The target is an acetyltransferase of the GNAT family.

Target sequence: MYTDKDLTIRPVTEEDLYALWTLTYKEEAPEWKQWDAPYYEHKTLSFDDYLKEKEKRIGQDDFWIIEVEGKVIGSVSYYWEHKPSQWLEMGIAIYDSGYWSGGYGTRALRLWITHLFNTLPLVRVGFTTWSGNQRMMKVGEKLGMTLEARLRKCRYYNGKYYDSIRMGLLREEWSRHVL

Starting minibinder sequence: MIKLSDVKELQVPVVEAGDYYEVMVLYRLRSPDGDDDDTIHVVAAEFPNDGGDEWRRRALAWIAEVFQ

Here is the predicted structure of the unmutated complex.
């Protein structure tokens, strides 16, 4: 796990499952969903149904929690776009709106990028967001990421068209400078 | 303040983020009794990008303050 002052990222444990479920699948319209691909449907699950998949959540390499002073506030993740090419896409969600300001997203994603580059033979990392999520685009800029694509008007939400945004960071960019 | 003798692994990645450099010190601590928790501790600082090497001098001074 990685710890930066009050912030930790770490694998999911069994003790985290109720808090994670409460923040994610319990509600039909959690406040954070309006920023996380809101043009896709949000699913709900009972806690019992959530627990049926607990072995796919606990201790996984591709989904870690974000914790601030012992409180679960979010998650960092990845999925393989194409594993033989070592091409993954990162995910981050701050479920607790009290933590949307103050740089927690940037700090958590910085630790996640560091972890991924240290443990996987990646040549790059990246994420997809949308033009309605200005905070996420700014997170990418603060981390030194490059805007790699802007796919215009492919995201429809609340009567408006938005763009799909891709940002990326190369391994050589992450390790370019030496002290 | 961190004692270097307590550190078993150390990395100092640097990322250029437009108007500033982010410098991180990542380290693990030696455990006297065998550590079941392989925690990586992180301290980070930002230094203005002035187009020259002043950020590097300031980062090295800051790292010296991090360690005893």
């Amino acid at each position: 796990m990685y710890t930066d002052k009050d912030l930790t990222i770490r694998p999911v444990t069994e003790e985290d499952l109720y808090a994670l479920w409460t923040l994610t699948y319990k509600e039909e319209a959690p406040e954070w969903k309006q920023w996380d691909a809101p043009y896709y449907e949000h699913k709900t699950l009972s806690f019992d149904d959530y627990l049926k998949e607990k072995e796919k959540r606990i201790g996984q390499d591709d989904f870690w929690i974000i914790e601030v002073e012992g409180k679960v506030i979010g998650s960092v993740s990845y999925y393989w776009e194409h594993k033989p090419s070592q091409w993954l896409e990162m995910g981050i969600a701050i479920y607790d709106s009290g933590y949307w300001s103050g740089g927690y997203g940037t700090r958590a994603l910085r630790l996640w990028i560091t972890h991924l580059f240290n443990t996987l033979p990646l040549v790059r990392v990246g994420f997809t967001t949308w033009s309605g999520n200005q905070r996420m685009m700014k997170v990418g800029e603060k981390l030194g990421m490059t805007l790699e694509a802007r796919l215009r008007k492919c995201r429809y939400y609340n009567g408006k068209y938005y763009d799909s945004i891709r940002m990326g960071l190369l391994r050589e960019e992450w390790s370019r400078h030496v002290l | 303040m961190i004692k270097l003798s307590d550190v078993k692994e150390l990395q100092v990645p640097v990322v250029e983020a437009g108007d500033y450099y982010e410098v991180m010190v990542l380290y693990r601590l030696r455990s006297p009794d065998g550590d079941d928790d392989d925690t990586i501790h992180v301290v980070a600082a930002e230094f203005p990008n002035d187009g020259g090497d002043e950020w590097r001098r300031r980062a090295l001074a800051w790292i010296a303050e991090v360690f005893q």

Every structure and effect described here comes from computational prediction, and none has been measured.

## Mutant 1: Val15Trp

Val15, in the binder's first strand, rests against the target's Trp174. The predicted result of Val15Trp is an improvement, and the mutation is kept. The tryptophan retains that contact and also reaches the target's Arg110, Ile113 and Leu143, while binder Leu26 shifts from Thr114 to Tyr2. The large ring probably covers a mostly nonpolar surface that valine is too short to span.

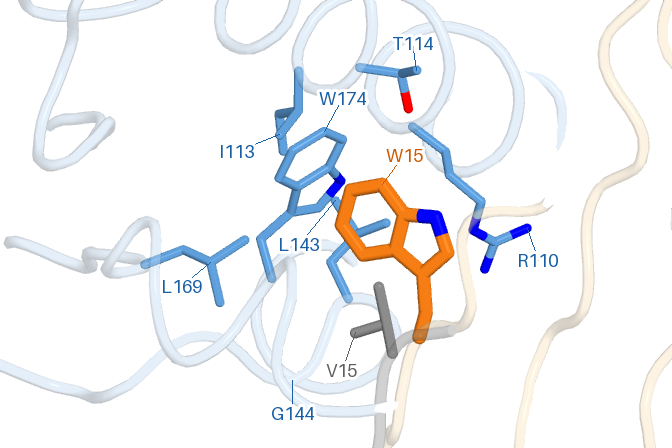
Val15Trp near target Arg110, Ile113, Leu143 and Trp174, with the old side chain gray, the new one orange and target residues blue. Throughout, dashed lines are the polar contacts of just the one model drawn; the text counts only contacts that most of the models share.

## Mutant 2: Glu16Leu

Next along the binder strand, Glu16 forms a hydrogen bond with target His177. The binder bearing Glu16Leu is predicted to engage the target far less tightly than the best design so far. No reliable bound arrangement emerges, so new contacts cannot be assigned. Leucine's side chain cannot form hydrogen bonds, which suggests that the polar link matters.

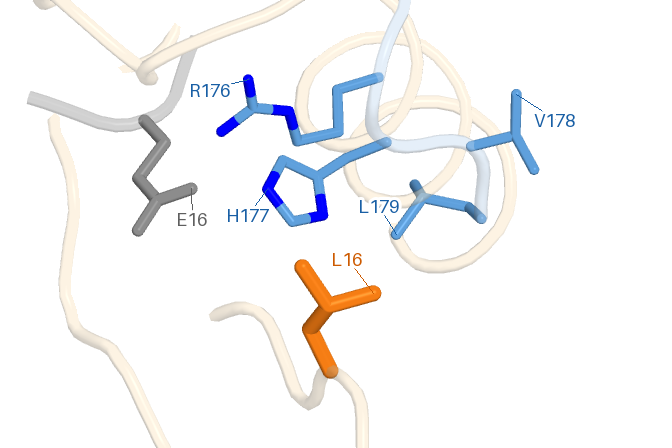
Glu16Leu laid onto the earlier design's pose, beside target Arg176, His177, Val178 and Leu179.

## Mutant 3: Glu22Leu

Glu22, in the binder's second strand, lies against target Arg110 and forms a salt bridge with it. Compared with the best design so far, Glu22Leu wins on predicted affinity and is carried forward. Leucine gives up the bridge but still touches Arg110, perhaps favoring the arginine's hydrocarbon stem. Elsewhere, binder Trp15 gains a hydrogen bond to the Leu143 backbone, Ala17 meets Leu143 and Pro13 meets Trp174, while Met24 and Leu26 lose contacts. The benefit may partly reflect this resettling.

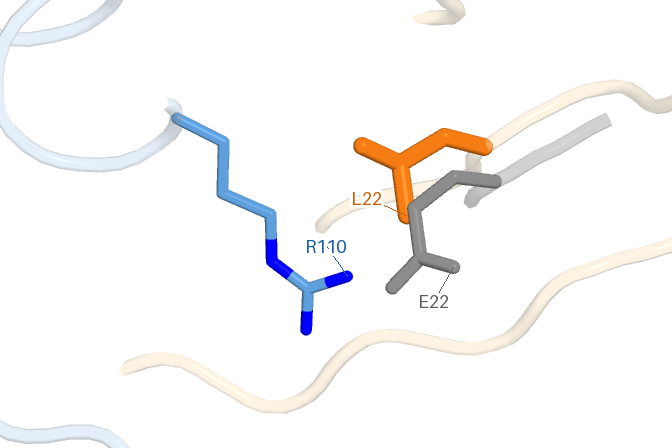
Glu22Leu beside target Arg110.

## Mutant 4: Asp38Arg

Asp38, in a binder loop, only grazes target Met1. In the modelled complex, Asp38Arg is an affinity-neutral change and is not adopted. Arg38 bonds to Met1 backbone to backbone, an interaction that needs no particular side chain, which may explain why reversing the charge matters so little.

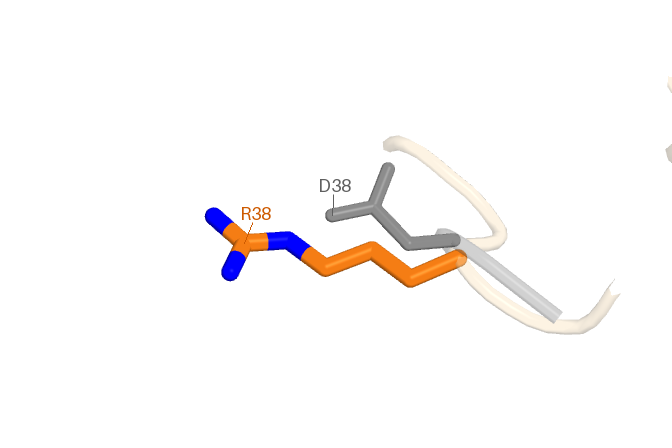
Asp38Arg, with no target residue close enough to be drawn.

## Mutant 5: Pro13His

Pro13, in the binder's first strand, sits against target Trp174. The prediction for Pro13His is an improvement, making this the best design so far. Histidine keeps the contact, adds hydrogen bonds to Trp174, including its backbone, and reaches Ser175. Binder Val12, Val14 and Glu16 gain packing against Leu179, Val178 and His177, respectively, although Leu26 loses a contact with Thr114. Unlike proline, histidine can donate hydrogen bonds, and these plausibly draw the strand closer to the target's C-terminal segment.

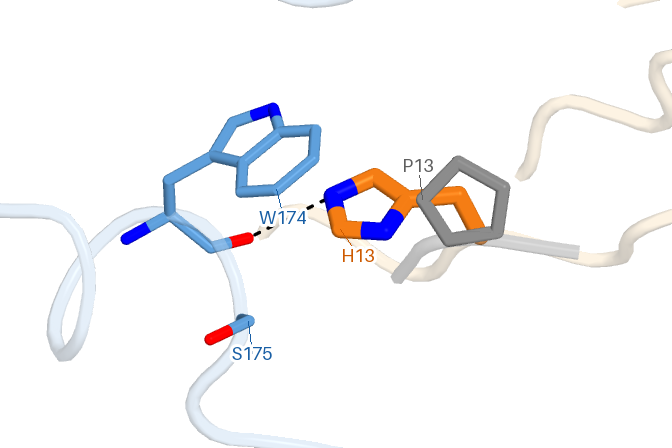
Pro13His beside target Trp174 and Ser175.

## Mutant 6: Asp38Arg

Asp38Arg now enters the binder carrying His13, again replacing a loop residue that scarcely reaches target Met1. This mutant is expected to bind about as tightly as the best design so far, and Asp38 stays. The backbone bond to Met1 reappears, while binder Val12 and Val14 lose their contacts with Leu179 and Val178. The side chain at position 38 again seems to contribute little.

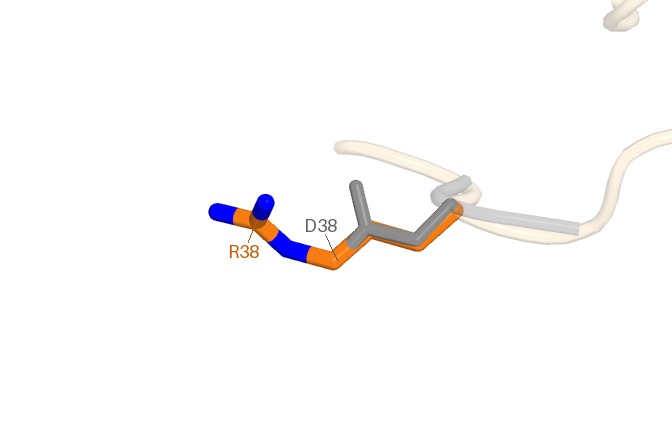
Asp38Arg in the His13 background, with no target residue near enough to show.

## Mutant 7: Leu60Tyr

Leu60, on the binder's helix, touches the target's terminal Leu179. Against the best design so far, Leu60Tyr roughly ties on predicted affinity and is set aside. Tyrosine preserves the packing and adds a hydrogen bond to the Leu179 backbone. Such a bond at a chain end may be worth little more than the bonds to water it replaces.

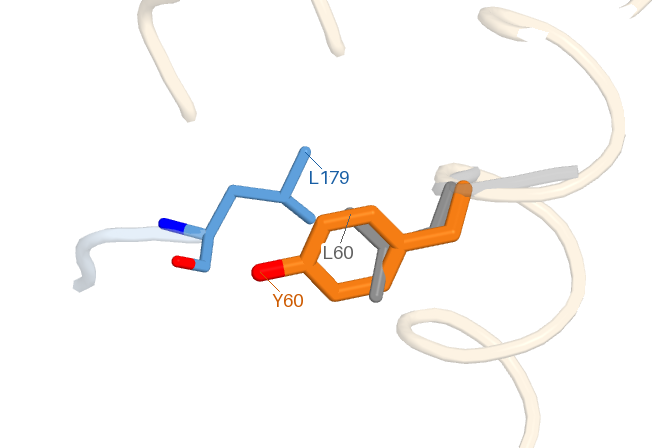
Leu60Tyr beside target Leu179.

## Mutant 8: Val42Phe

Val42, in the binder's third strand, pairs its backbone with target Thr3 and packs against Asp4 and Leu111. For the complex, Val42Phe is computed to be a strongly affinity-reducing change. The mutant has no dependable placement on the target. The phenyl ring is probably too bulky for this space and may disrupt the strand pairing.

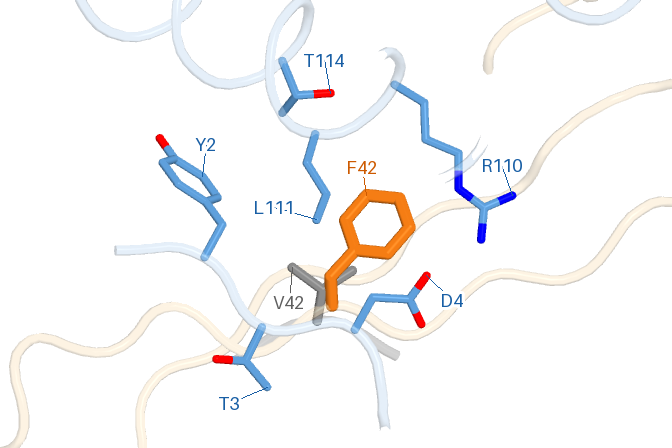
Val42Phe among target Tyr2, Thr3, Asp4, Arg110, Leu111 and Thr114.

## Mutant 9: Val42Thr

Val42Thr places a hydroxyl in the same binder side chain, where valine contacts target Asp4 and Leu111. The predicted outcome is a setback. Threonine keeps the backbone pairing and the Leu111 contact, and gains a hydrogen bond to the Thr3 backbone, but loses Asp4. Binder Met24 and His41 gain contacts, while His13 and Tyr20 lose some packing and Glu46 loses a salt bridge to Arg110. Since threonine is close to valine in size, the two substitutions together suggest a site that needs a residue both compact and nonpolar.

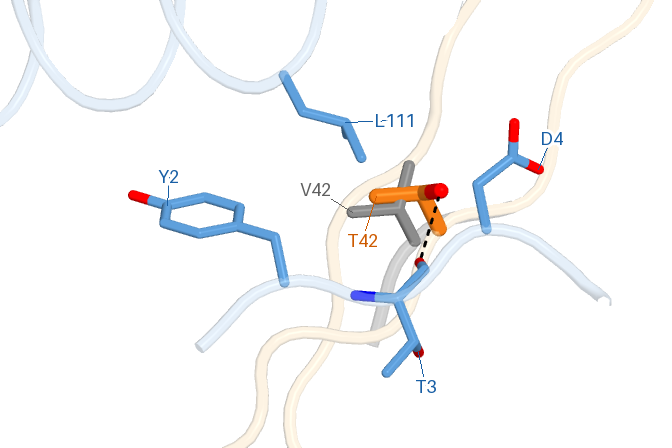
Val42Thr beside target Tyr2, Thr3, Asp4 and Leu111.

## Mutant 10: Leu22Asn

Binder Leu22 lies against target Arg110. With Leu22Asn, the binder is predicted to hold the target less tightly than the best design so far. Asparagine still touches Arg110, now joined by binder Met24, but Tyr20 loses its hydrogen bond and packing with target Lys142. Leucine outperforms both glutamate and asparagine, so nonpolar character is probably what suits this position.

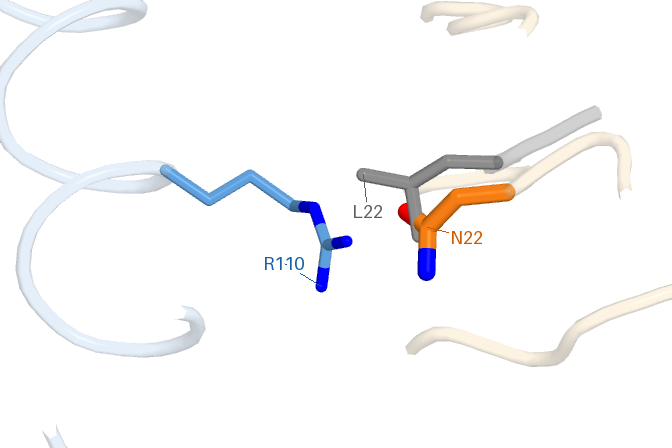
Leu22Asn beside target Arg110.

## Mutant 11: Glu46Arg

Glu46, in the binder's third strand, forms a salt bridge with target Arg110. Relative to the best design so far, Glu46Arg loses on computed affinity. The new arginine makes no lasting contact with the target. The likely cost is the broken bridge, perhaps compounded by repulsion between positive charges.

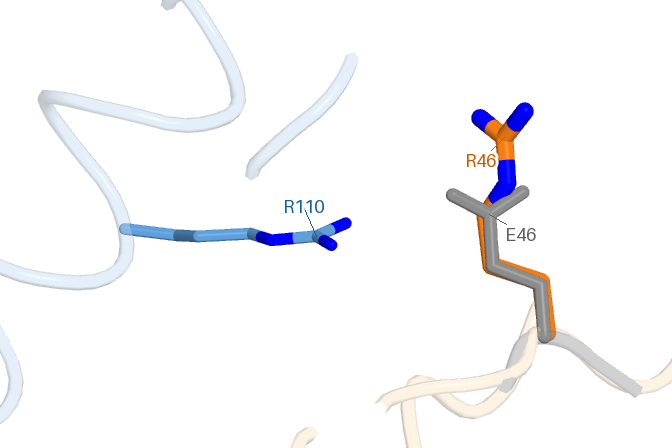
Glu46Arg near target Arg110.

## Mutant 12: Ile40Val

Ile40, also in the binder's third strand, makes backbone hydrogen bonds with target Met1 and Thr3 and leans on Tyr2. Ile40Val is modelled as essentially affinity-neutral, and isoleucine is retained. Valine preserves all these interactions. Both residues are β-branched and suit a strand, and isoleucine's extra carbon appears dispensable.

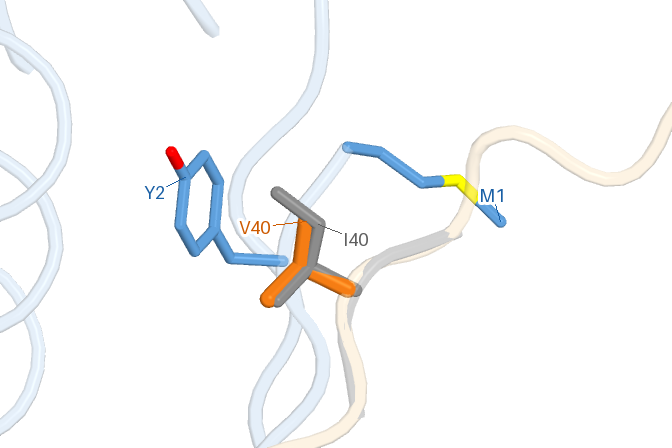
Ile40Val beside target Met1 and Tyr2.

## Mutant 13: Leu60Met

Leu60Met alters the binder's helix where leucine meets target Leu179. The prediction amounts to a neutral change, so Leu60 remains. Methionine packs against the same residue. With leucine, tyrosine and methionine performing alike, this position seems to accept sizeable hydrophobic side chains of varied shape.

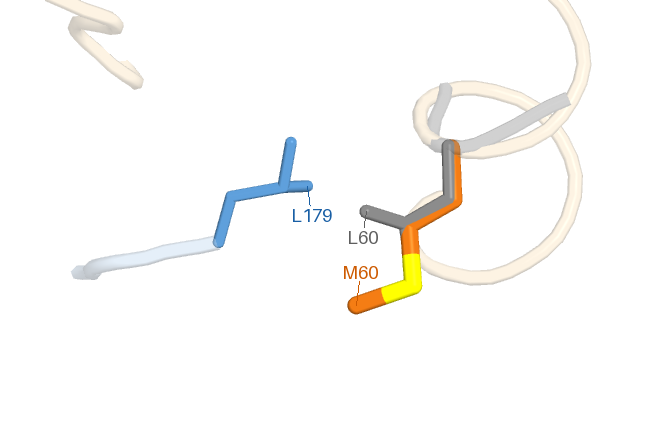
Leu60Met beside target Leu179.

## Mutant 14: Gln11Thr

Gln11, in the binder's first strand, is hydrogen-bonded to target Asn118. The binder bearing Gln11Thr is expected to engage the target about as tightly as the best design so far, and the mutation is not kept. The shorter threonine has no persistent target contact, and binder Val14 loses its contact with Val178. Neither lost interaction appears to carry much weight.

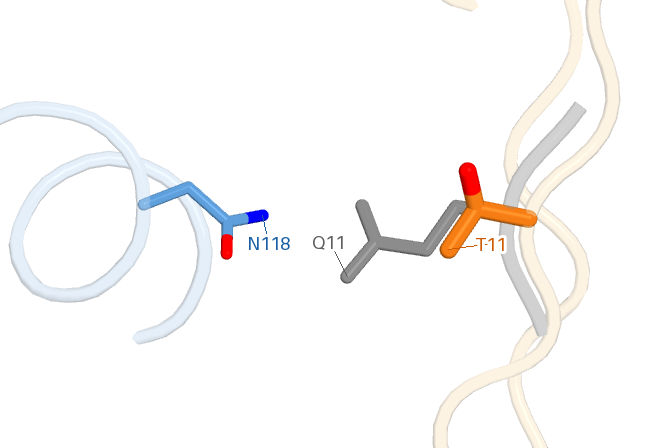
Gln11Thr near target Asn118.

## Mutant 15: Ala17Asn

Ala17, in the loop after the binder's first strand, touches target Leu143. Against the best design so far, Ala17Asn falls behind on predicted affinity. Asparagine contacts Lys142 instead, and binder Trp15 loses its hydrogen bond to the Leu143 backbone. His13 and Val14 also lose packing, although Met24 gains some against Arg110. The larger, polar residue probably unsettles the preceding strand.

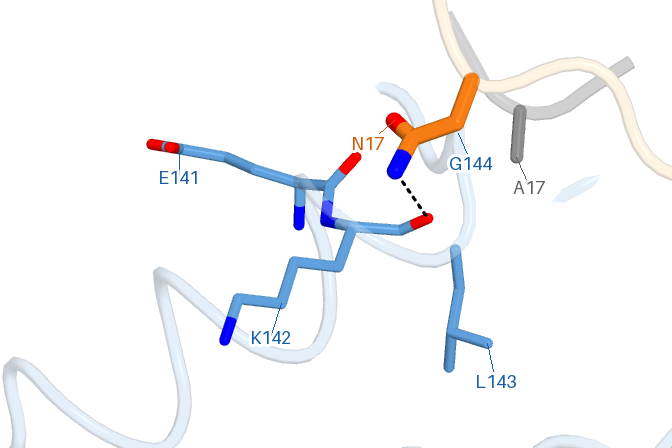
Ala17Asn beside target Glu141, Lys142, Leu143 and Gly144.

## The best design and the target's preferences

The best design overall is Pro13His+Val15Trp+Glu22Leu. It has a confidently modelled interface and is predicted to bind far better than the starting binder.

Final sequence: MIKLSDVKELQVHVWEAGDYYLVMVLYRLRSPDGDDDDTIHVVAAEFPNDGGDEWRRRALAWIAEVFQ

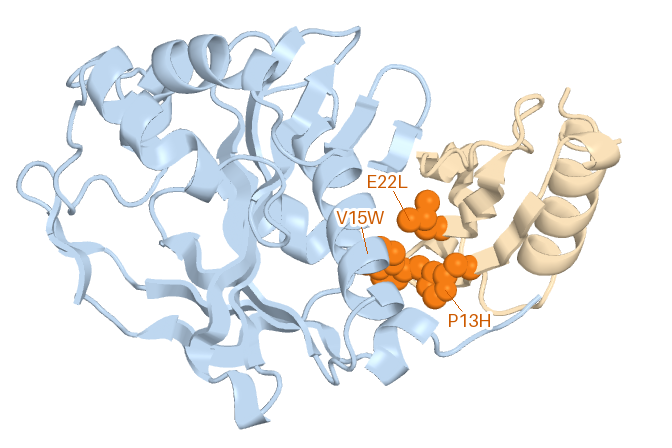
The final complex, with the target pale blue, the binder pale orange and side chains that differ from the start shown as orange spheres.

The predictions favor a binder whose first strand fits closely against the target's C-terminal region. Binder position 15 benefits from a large aromatic residue spanning target Arg110, Ile113, Leu143, Leu169 and Trp174, and position 13 from histidine's hydrogen bonds to Trp174. Position 16 favors glutamate, which in the final model bonds to His177 and forms a salt bridge with Arg176. Position 17 favors a small nonpolar residue against Leu143.

Around target Arg110, the predictions favor a division of labor, with nonpolar packing from binder position 22 and a negative charge at 46. The binder's third strand pairs with the target's N-terminal strand, accepting isoleucine or valine at 40 and preferring compact, nonpolar valine at 42. Positions 11, 38 and 60 tolerate the substitutions tried, and extra hydrogen bonds at the last two bring no clear predicted gain. The changes to avoid, on these predictions, are above all leucine at 16 and a bulky ring at 42, followed by polar replacements at 17, 22 or 42 and a positive charge at 46.